Researcher: The target is a DUF5071 domain-containing protein from Bacillales.

Target sequence: MIKKMDRAQVLPLLPSLLEWIQDMNWPVARGVLELLLTFPEEIVPHVQNVLTLSDDDSWKYFILNHLVNYLPLESRMQFKEYLTRVAEAPTESELYEELNEIAKEILDTI

Starting nanobody, numbered sequentially: QVQLVQSGGGLVQAGGSLRLSCAASVRISDALIVGWYRQAPGKQRELVADIIIDDRLLYADSGKGRFTISRDNAKNTVYLQMNRLKPEDTAVYYCHALIFGETLTEAWGQGTQVTVSS

Predicted structure:
Amino acid sequence: MIKKMDRAQVLPLLPSLLEWIQDMNWPVARGVLELLLTFPEEIVPHVQNVLTLSDDDSWKYFILNHLVNYLPLESRMQFKEYLTRVAEAPTESELYEELNEIAKEILDTI
Amino acid sequence: QVQLVQSGGGLVQAGGSLRLSCAASVRISDALIVGWYRQAPGKQRELVADIIIDDRLLYADSGKGRFTISRDNAKNTVYLQMNRLKPEDTAVYYCHALIFGETLTEAWGQGTQVTVSS
Repeated sequence: MIKKMDRAQVLPLLPSLLEWIQDMNWPVARGVLELLLTFPEEIVPHVQNVLTLSDDDSWKYFILNHLVNYLPLESRMQFKEYLTRVAEAPTESELYEELNEIAKEILDTI
Repeated sequence: QVQLVQSGGGLVQAGGSLRLSCAASVRISDALIVGWYRQAPGKQRELVADIIIDDRLLYADSGKGRFTISRDNAKNTVYLQMNRLKPEDTAVYYCHALIFGETLTEAWGQGTQVTVSS
């Protein structure tokens, strides 16, 4: 009997998997997104780290549009402060990458 | 290094069936994602089907209901059963794996031509 991969073995990989959620990794990113959606609580702090620490606003848009937008309500609510700031006071880069628009879209669902 | 070796494929009449096989050099039970993609002339590579952790299946709409992905962990092999083939299924088919390890490793098979005649 061959052992299935344990969900606990995936947890340390969540940051690396999140790096796959970029436009250049399409269509492979579809499967990675489906995998990440099975970790809706565990992925939240990793997404928060990207939104806070990264300067790659294109990557942030892809994550918000394809991952955060599809997380359960309890998970989406944990981004409310960040989304409100981006919707109301975007930087020039965030405006160019349309982060304010996706932030408003997600806020309408919270 | 992870190697994926494909077999199957070929020429078949519309309405026919083919089974593609993909043998891995590593345990496919260590794959986070394993699946099949295809690329038709002049088009971008597209998903056909994935097996994800806990045997969750993802199918693209184009083959949904006609194609079945499966794996045999004892043979370390992934299969794509393609039924009721149509000329628009003509493409090079690639198997793909995202393998768990110290880091994530991506591997692609060599590709196999599937040609469906009308």

All structures and binding effects here are computed estimates, untested by experiment.

Would L32Y, I52L and D55E hurt the binder's grip? Its Leu32 touches target Met5, Leu17 and Leu35, Ile52 meets Gly31, Glu34 and Leu35, and Asp55 forms a salt bridge with Lys4.

Modeller: Yes, predicted binding weakens greatly, and no reliable pose emerges. Tyrosine may be too bulky for that hydrophobic patch, though its effect isn't isolated. The starting design remains the current lead.

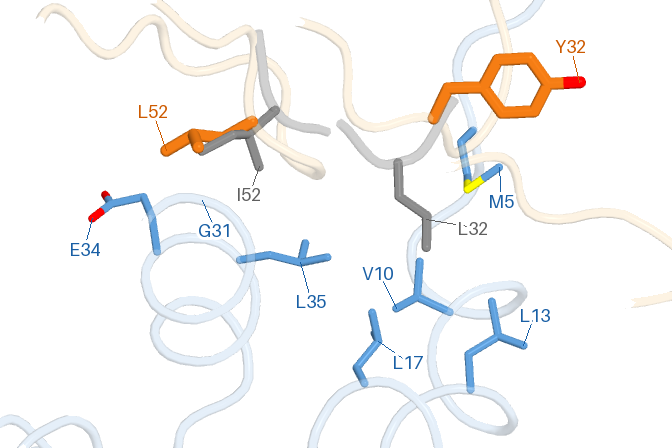
L32Y and I52L overlaid on the earlier pose, with old side chains gray, new ones orange and target residues, including Met5 and Leu35, blue. Each close-up shows one of several predicted models, with close polar atoms joined by dashes; only those that persist from model to model count as bonds in the text.

Researcher: Should D30L, I33Y and H96K keep, gain or lose binding? Asp30 grazes target Met5, Ile33 rests on Gly31 and Val32, and His96 on Val28.

Modeller: They are likely to lose a great deal. The binder's placement is uncertain, but the close approach at target Gly31 may leave little room for tyrosine.

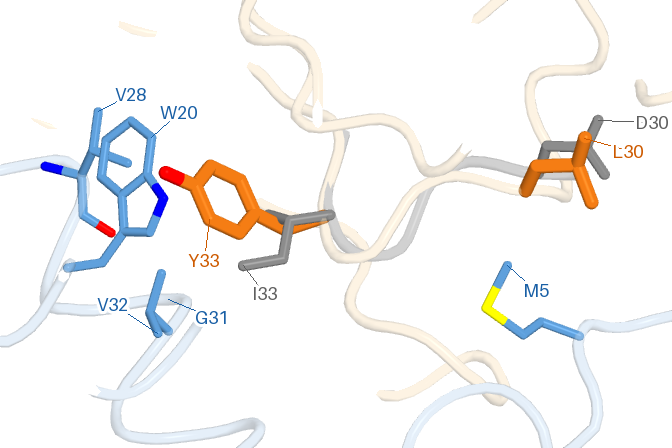
I33Y and D30L overlaid on the earlier pose, near target Met5, Gly31 and Val32.

Researcher: Is the D50L, I52H, L98Y, F100I mutant stronger or weaker than the current lead? Asp50 skims target Gly31, Ile52 covers Gly31, Glu34 and Leu35, Leu98 meets Trp20, and Phe100 touches Met5, Gln9 and Leu13.

Modeller: Much weaker in the prediction, with no dependable pose. Adding polar rings at 52 and 98 while removing the ring at 100 could spoil the hydrophobic fit.

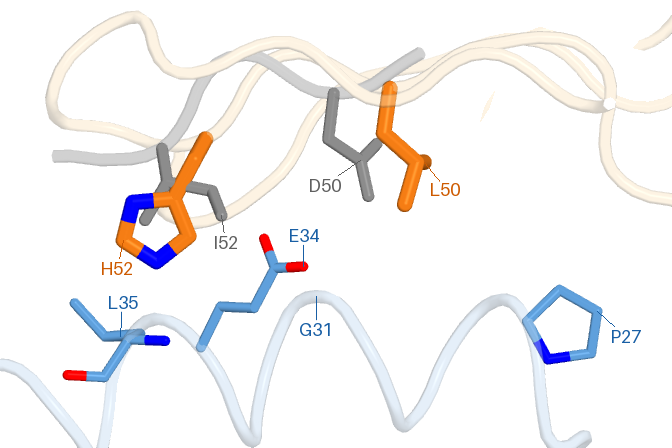
I52H and D50L with target Gly31, Glu34 and Leu35.

Researcher: Do S29A, I52V, D54A and Y59S favor binding? Besides Ile52's packing, only light contacts are involved: Ser29 with target Ile2, Lys3 and Met5, Asp54 with Met5 and Arg7, and Tyr59 with Arg30.

Modeller: They strongly disfavor predicted binding. Valine may be too short to cover the target helix, but without a trustworthy pose the cause stays open.

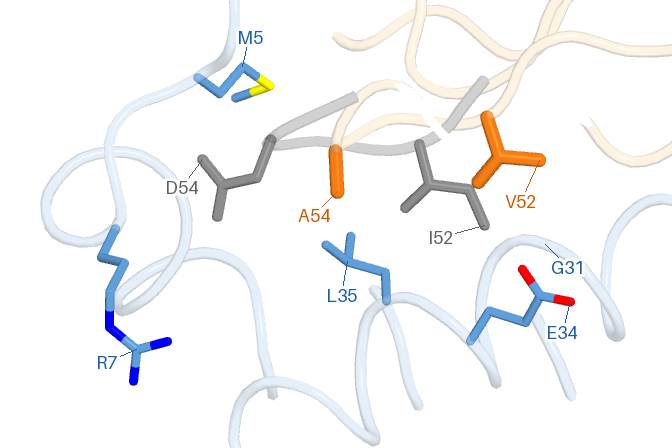
I52V and D54A with target Met5, Arg7 and Leu35.

Researcher: Rate D55Y, L98I and E106A for affinity. Asp55 pairs with target Lys4, while Leu98 and Glu106 lie against target Trp20.

Modeller: Negative, by a large predicted margin, and the pose is unresolved. Tyrosine cannot form the salt bridge, and alanine probably covers less of the tryptophan.

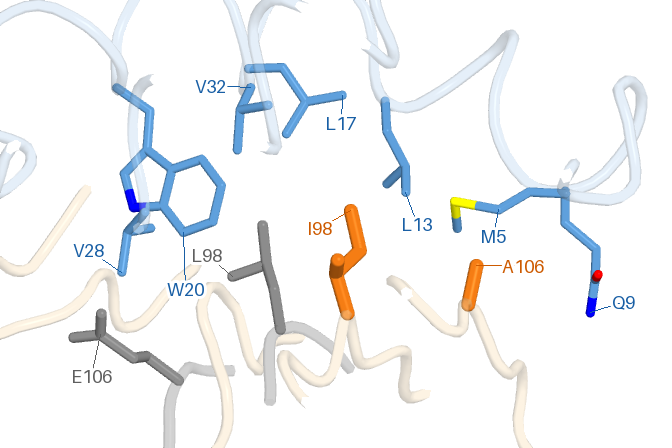
L98I and E106A with target Leu17, Trp20 and Val28.

Researcher: Would I53L, D54A, R56K and L104I hurt the grip? Ile53 touches target Met5 and Leu35, Asp54 grazes Met5 and Arg7, Arg56 pairs with Glu34, and Leu104 meets Leu13, Ser16 and Leu17.

Modeller: No, they are predicted to improve it, making this mutant the current lead. Leu53 keeps the old contacts and adds target Phe39, Ala54 rests on Lys4, and Lys56 preserves the salt bridge. Ile104 retains target Ser16 and Leu17, while binder Leu32 trades Leu17 for Leu13. Binder Ile33 gains target Leu35, and Asn73 leaves Ile2. Better hydrophobic packing may explain the gain, though no single replacement can claim it.

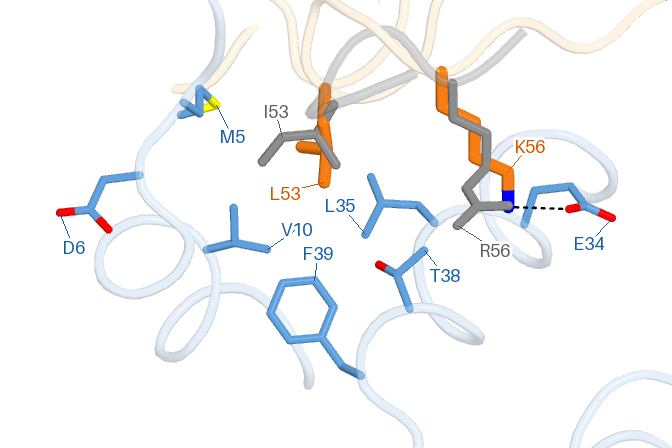
I53L and R56K with target Glu34, Leu35 and Phe39.

Researcher: What is expected of D30L, A54L and L58E? Asp30 brushes target Met5, Ala54 touches Lys4, and Leu58 lies across Arg30 and Glu34.

Modeller: A heavy loss of predicted binding. Leu30 and Leu54 keep the old contacts. Glu58 forms a salt bridge with target Arg30 but sits close to Glu34, where repulsion may outweigh the benefit. Binder Ile33 also loses target Leu35, while Ile104 picks up Leu13.

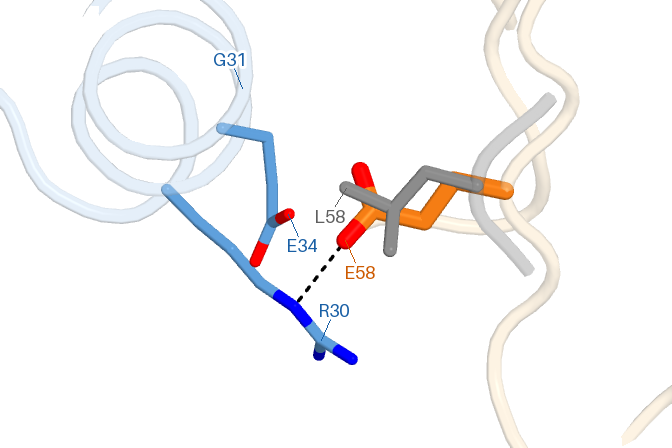
L58E with target Arg30, Gly31 and Glu34.

Researcher: Is the I52V, L53M, L58T, L98V mutant stronger or weaker? Ile52 covers target Gly31, Glu34 and Leu35; Leu53 meets Met5, Leu35 and Phe39; Leu58 spans Arg30 and Glu34; and Leu98 touches Trp20.

Modeller: Far weaker, as modelled, and the pose shifts. Val52 keeps only target Gly31, Met53 meets Glu34 and Leu35, Thr58 hardly reaches Arg30, and Val98 retains Trp20. Binder Leu32 and Ile33 change partners, and Asp50 pairs with target Arg30. The shorter side chains plausibly leave the helix poorly covered.

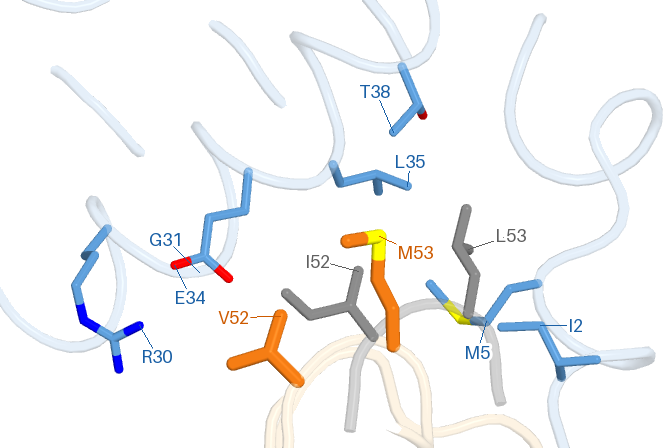
L53M and I52V with target Gly31, Glu34 and Leu35.

Researcher: Comment on L53R, D55V and E106D. Leu53 sits against target Met5, Leu35 and Phe39, Asp55 pairs with Lys4, and Glu106 touches Trp20.

Modeller: They sharply disfavor computed binding, leaving no convincing pose. Putting arginine's charge among hydrophobic residues is one plausible cost, and losing the salt bridge another.

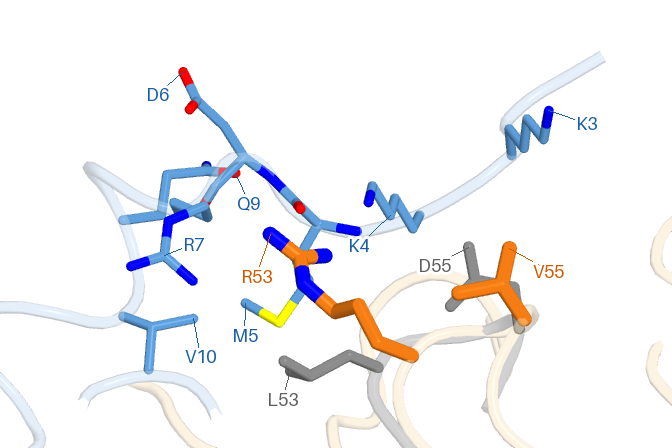
L53R and D55V overlaid on the earlier pose, near target Lys4 and Met5.

Researcher: How do S29P, L53F, F100Y and I104F rate? Ser29 grazes target Met5, Leu53 occupies that same patch, Phe100 meets Met5 and Leu13, and Ile104 meets Ser16 and Leu17.

Modeller: Strongly negative for predicted affinity, with the placement unclear. The phenylalanines might crowd sites suited to smaller side chains, or proline might distort the binder's CDR1 loop.

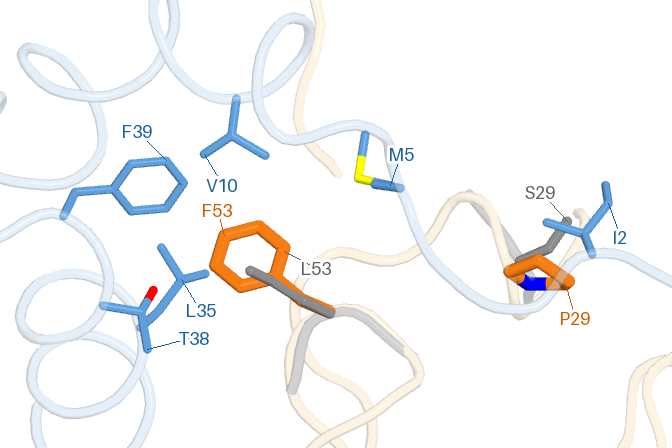
L53F and S29P overlaid on the earlier pose, near target Met5, Leu35 and Phe39.

Researcher: Would L32D, D50N, I52L and D55Y loosen the grip? Leu32 touches target Leu13, Asp50 skims Gly31, Ile52 covers Gly31, Glu34 and Leu35, and Asp55 pairs with Lys4.

Modeller: Yes, severely, according to the prediction, which yields no settled pose. Aspartate may suit the leucine contact poorly, since burying a charge costs its hydration.

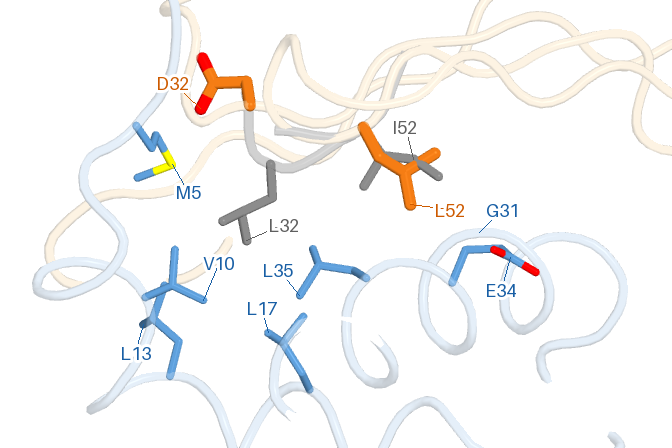
I52L and L32D overlaid on the earlier pose, near target Leu13 and Leu35.

Researcher: Is binding kept, gained or lost with L53E, F100W and I104S? Leu53 contacts target Met5, Leu35 and Phe39, Phe100 meets Met5 and Leu13, and Ile104 meets Ser16 and Leu17.

Modeller: A large loss is expected. The new contacts are uncertain, but glutamate and serine both put polar groups where hydrophobic packing probably matters.

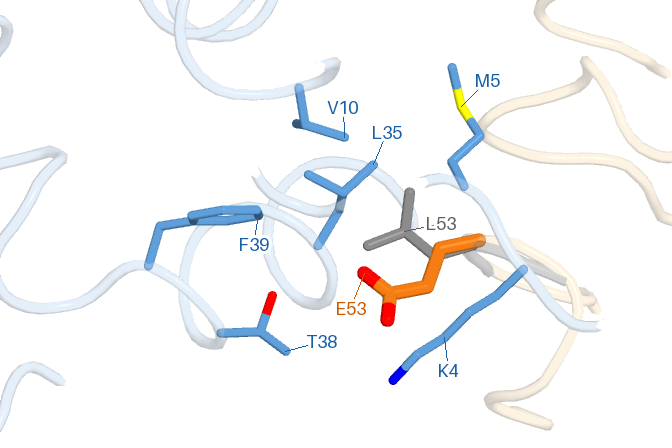
L53E overlaid on the earlier pose, near target Met5, Leu35 and Phe39.

Researcher: Do D30M, A54D, F100R and E106L make a stronger or weaker binder? Asp30 brushes target Met5, Ala54 touches Lys4, Phe100 covers Met5 and Leu13, and Glu106 meets Trp20.

Modeller: A much weaker one, as computed, with no credible pose. Arginine may be a poor substitute for an aromatic ring against target Leu13.

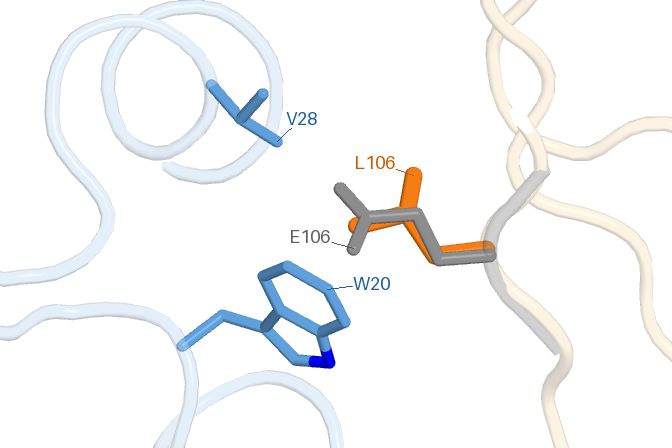
E106L overlaid on the earlier pose, near target Trp20 and Val28.

Researcher: Do R27P, D50R, D55W and E106D favor or disfavor binding? Binder Arg27 has no stable contact, Asp50 skims target Gly31, Asp55 pairs with Lys4, and Glu106 touches Trp20.

Modeller: They are predicted to disfavor it greatly. The geometry is unresolved, though Arg50 could bring unwelcome bulk and positive charge near target Arg30.

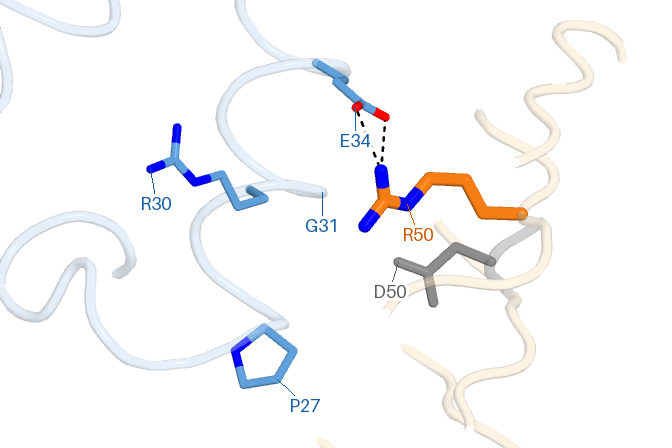
D50R with target Pro27, Arg30, Gly31 and Glu34.

Researcher: Rate L53N, K56H and L98A. Leu53 meets target Met5, Leu35 and Phe39, Lys56 pairs with Glu34, and Leu98 rests on Trp20.

Modeller: Very negative for modelled affinity. Asn53 touches target Met5 and hydrogen-bonds to its backbone but loses Leu35 and Phe39. His56 lies against Glu34 with a hydrogen bond in place of the salt bridge, and Ala98 loses Trp20. Binder Leu32, Ile33 and Phe100 also shed contacts. New contacts with target Met1 and Ile2 apparently cannot repay the lost packing.

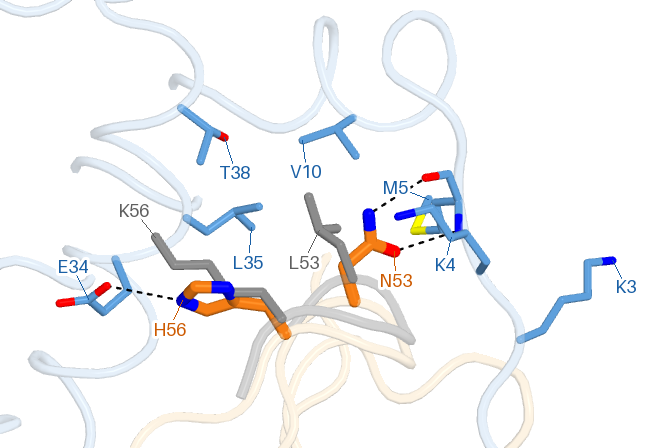
L53N and K56H with target Met5, Glu34 and Leu35.

Researcher: Would S29E, V34I and F100Y hurt the grip? Ser29 grazes target Met5, binder Val34 has no stable contact, and Phe100 meets target Met5 and Leu13.

Modeller: No, predicted binding improves, and this mutant becomes the current lead. Tyr100 lies against target Gln9 and Leu13, while Glu29 and Ile34 make no lasting target contact. Binder Ile104 gains target Trp20, and Ala54 leaves Lys4. Tyrosine's ring and hydroxyl may suit this partly polar edge, but the other replacements could contribute indirectly.

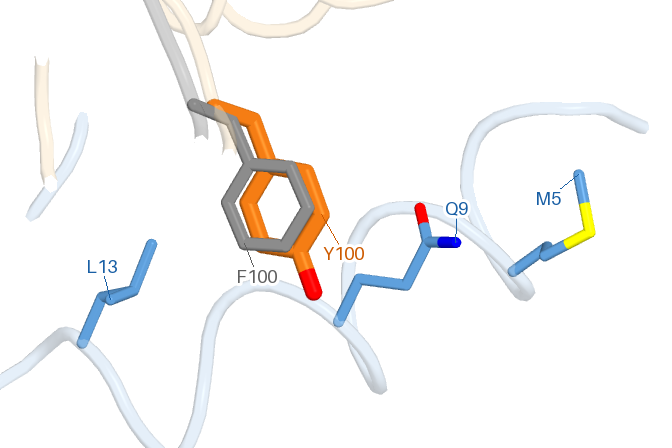
F100Y with target Met5, Gln9 and Leu13.

Researcher: Should L32R, L53M and Y100H keep, gain or lose binding? Leu32 touches target Leu13, Leu53 meets Leu35 and Phe39, and Tyr100 meets Gln9 and Leu13.

Modeller: They are likely to lose much of it, and the modelled pose is different. Arg32 meets target Thr38 and Pro40, Met53 meets Leu37, Pro40 and Pro72, and His100 only grazes Arg7 and Thr38. A charge at 32 may help drive the binder from its hydrophobic site.

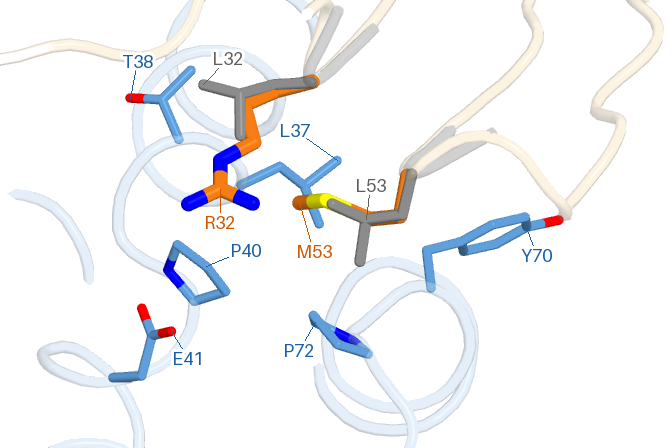
L53M and L32R near target Leu37, Thr38 and Pro40, with the old binder overlaid on the new pose.

Researcher: Is the L32Y, I33M, K56L, Y100N mutant stronger or weaker? Leu32 touches target Leu13; Ile33 covers Gly31, Val32 and Leu35; Lys56 pairs with Glu34; and Tyr100 meets Gln9 and Leu13.

Modeller: Far weaker in the prediction, without a reliable pose. Losing both the charge at 56 and the ring at 100 could contribute, as could crowding at 32.

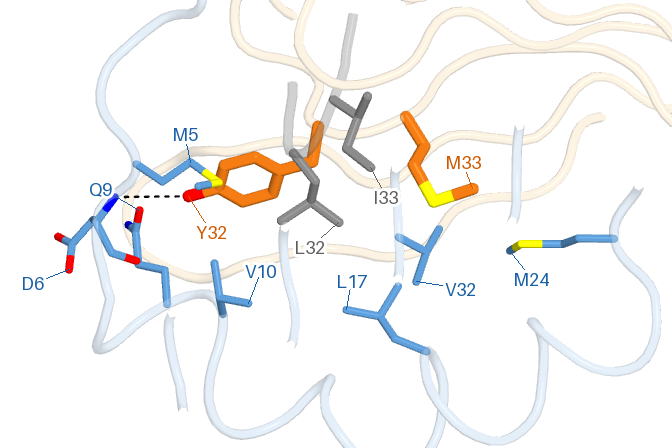
L32Y and I33M with target Met5, Leu17 and Val32.

Researcher: Comment on D55T, L58P and L98R. Binder Asp55 now lacks a stable contact, Leu58 spans target Arg30 and Glu34, and Leu98 touches Trp20.

Modeller: They strongly disfavor predicted binding, and the placement is uncertain. Proline may disturb the binder's backbone, and arginine may fit poorly beside the tryptophan.

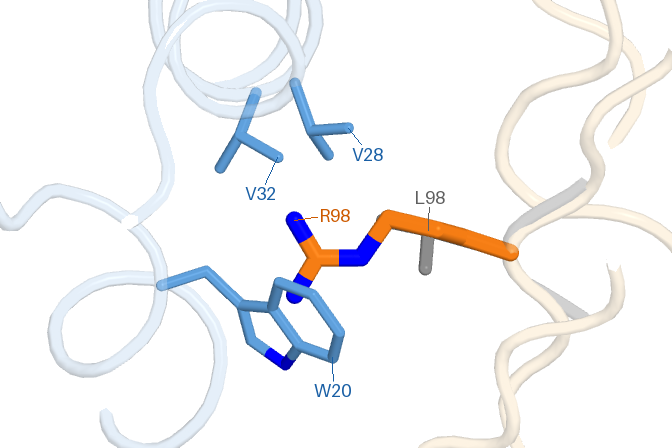
L98R overlaid on the earlier pose, near target Trp20, Val28 and Val32.

Researcher: Which design is best overall?

Modeller: The one carrying S29E, V34I, I53L, D54A, R56K, F100Y and L104I. It is predicted to bind far better than the start, with a confidently modelled interface.

Final sequence: QVQLVQSGGGLVQAGGSLRLSCAASVRIEDALIIGWYRQAPGKQRELVADIILADKLLYADSGKGRFTISRDNAKNTVYLQMNRLKPEDTAVYYCHALIYGETITEAWGQGTQVTVSS

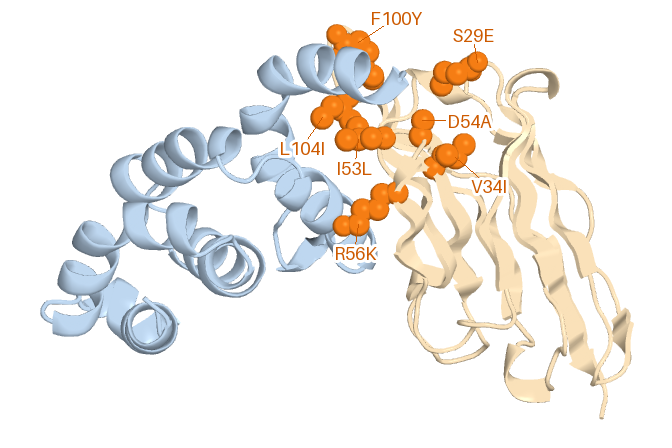
The final complex, with the target pale blue, the binder pale orange and side chains that differ from the start as orange spheres.

Researcher: What does this target want from a binder?

Modeller: The predictions favor closely fitted hydrophobic side chains along its helices. Binder Ile33, Ile52 and Leu53 gather around target Leu35, with Leu53 reaching Phe39. Binder Leu32 and aromatic Tyr100 cover target Leu13, while Leu98, Ile104 and the long Glu106 side chain surround target Trp20. Ring-bearing binder residues Tyr37, His96 and Trp108 meet target Val28. At the charged edge, they favor a positive residue at 56 for target Glu34, and leucines at 47 and 58 against target Arg30.

They argue against charges at binder positions 32, 53 and 58, bulky rings at 32, 33 and 53, and shorter side chains at 52, 58 and 98. Because every mutant combines replacements, these preferences for individual positions remain inferences.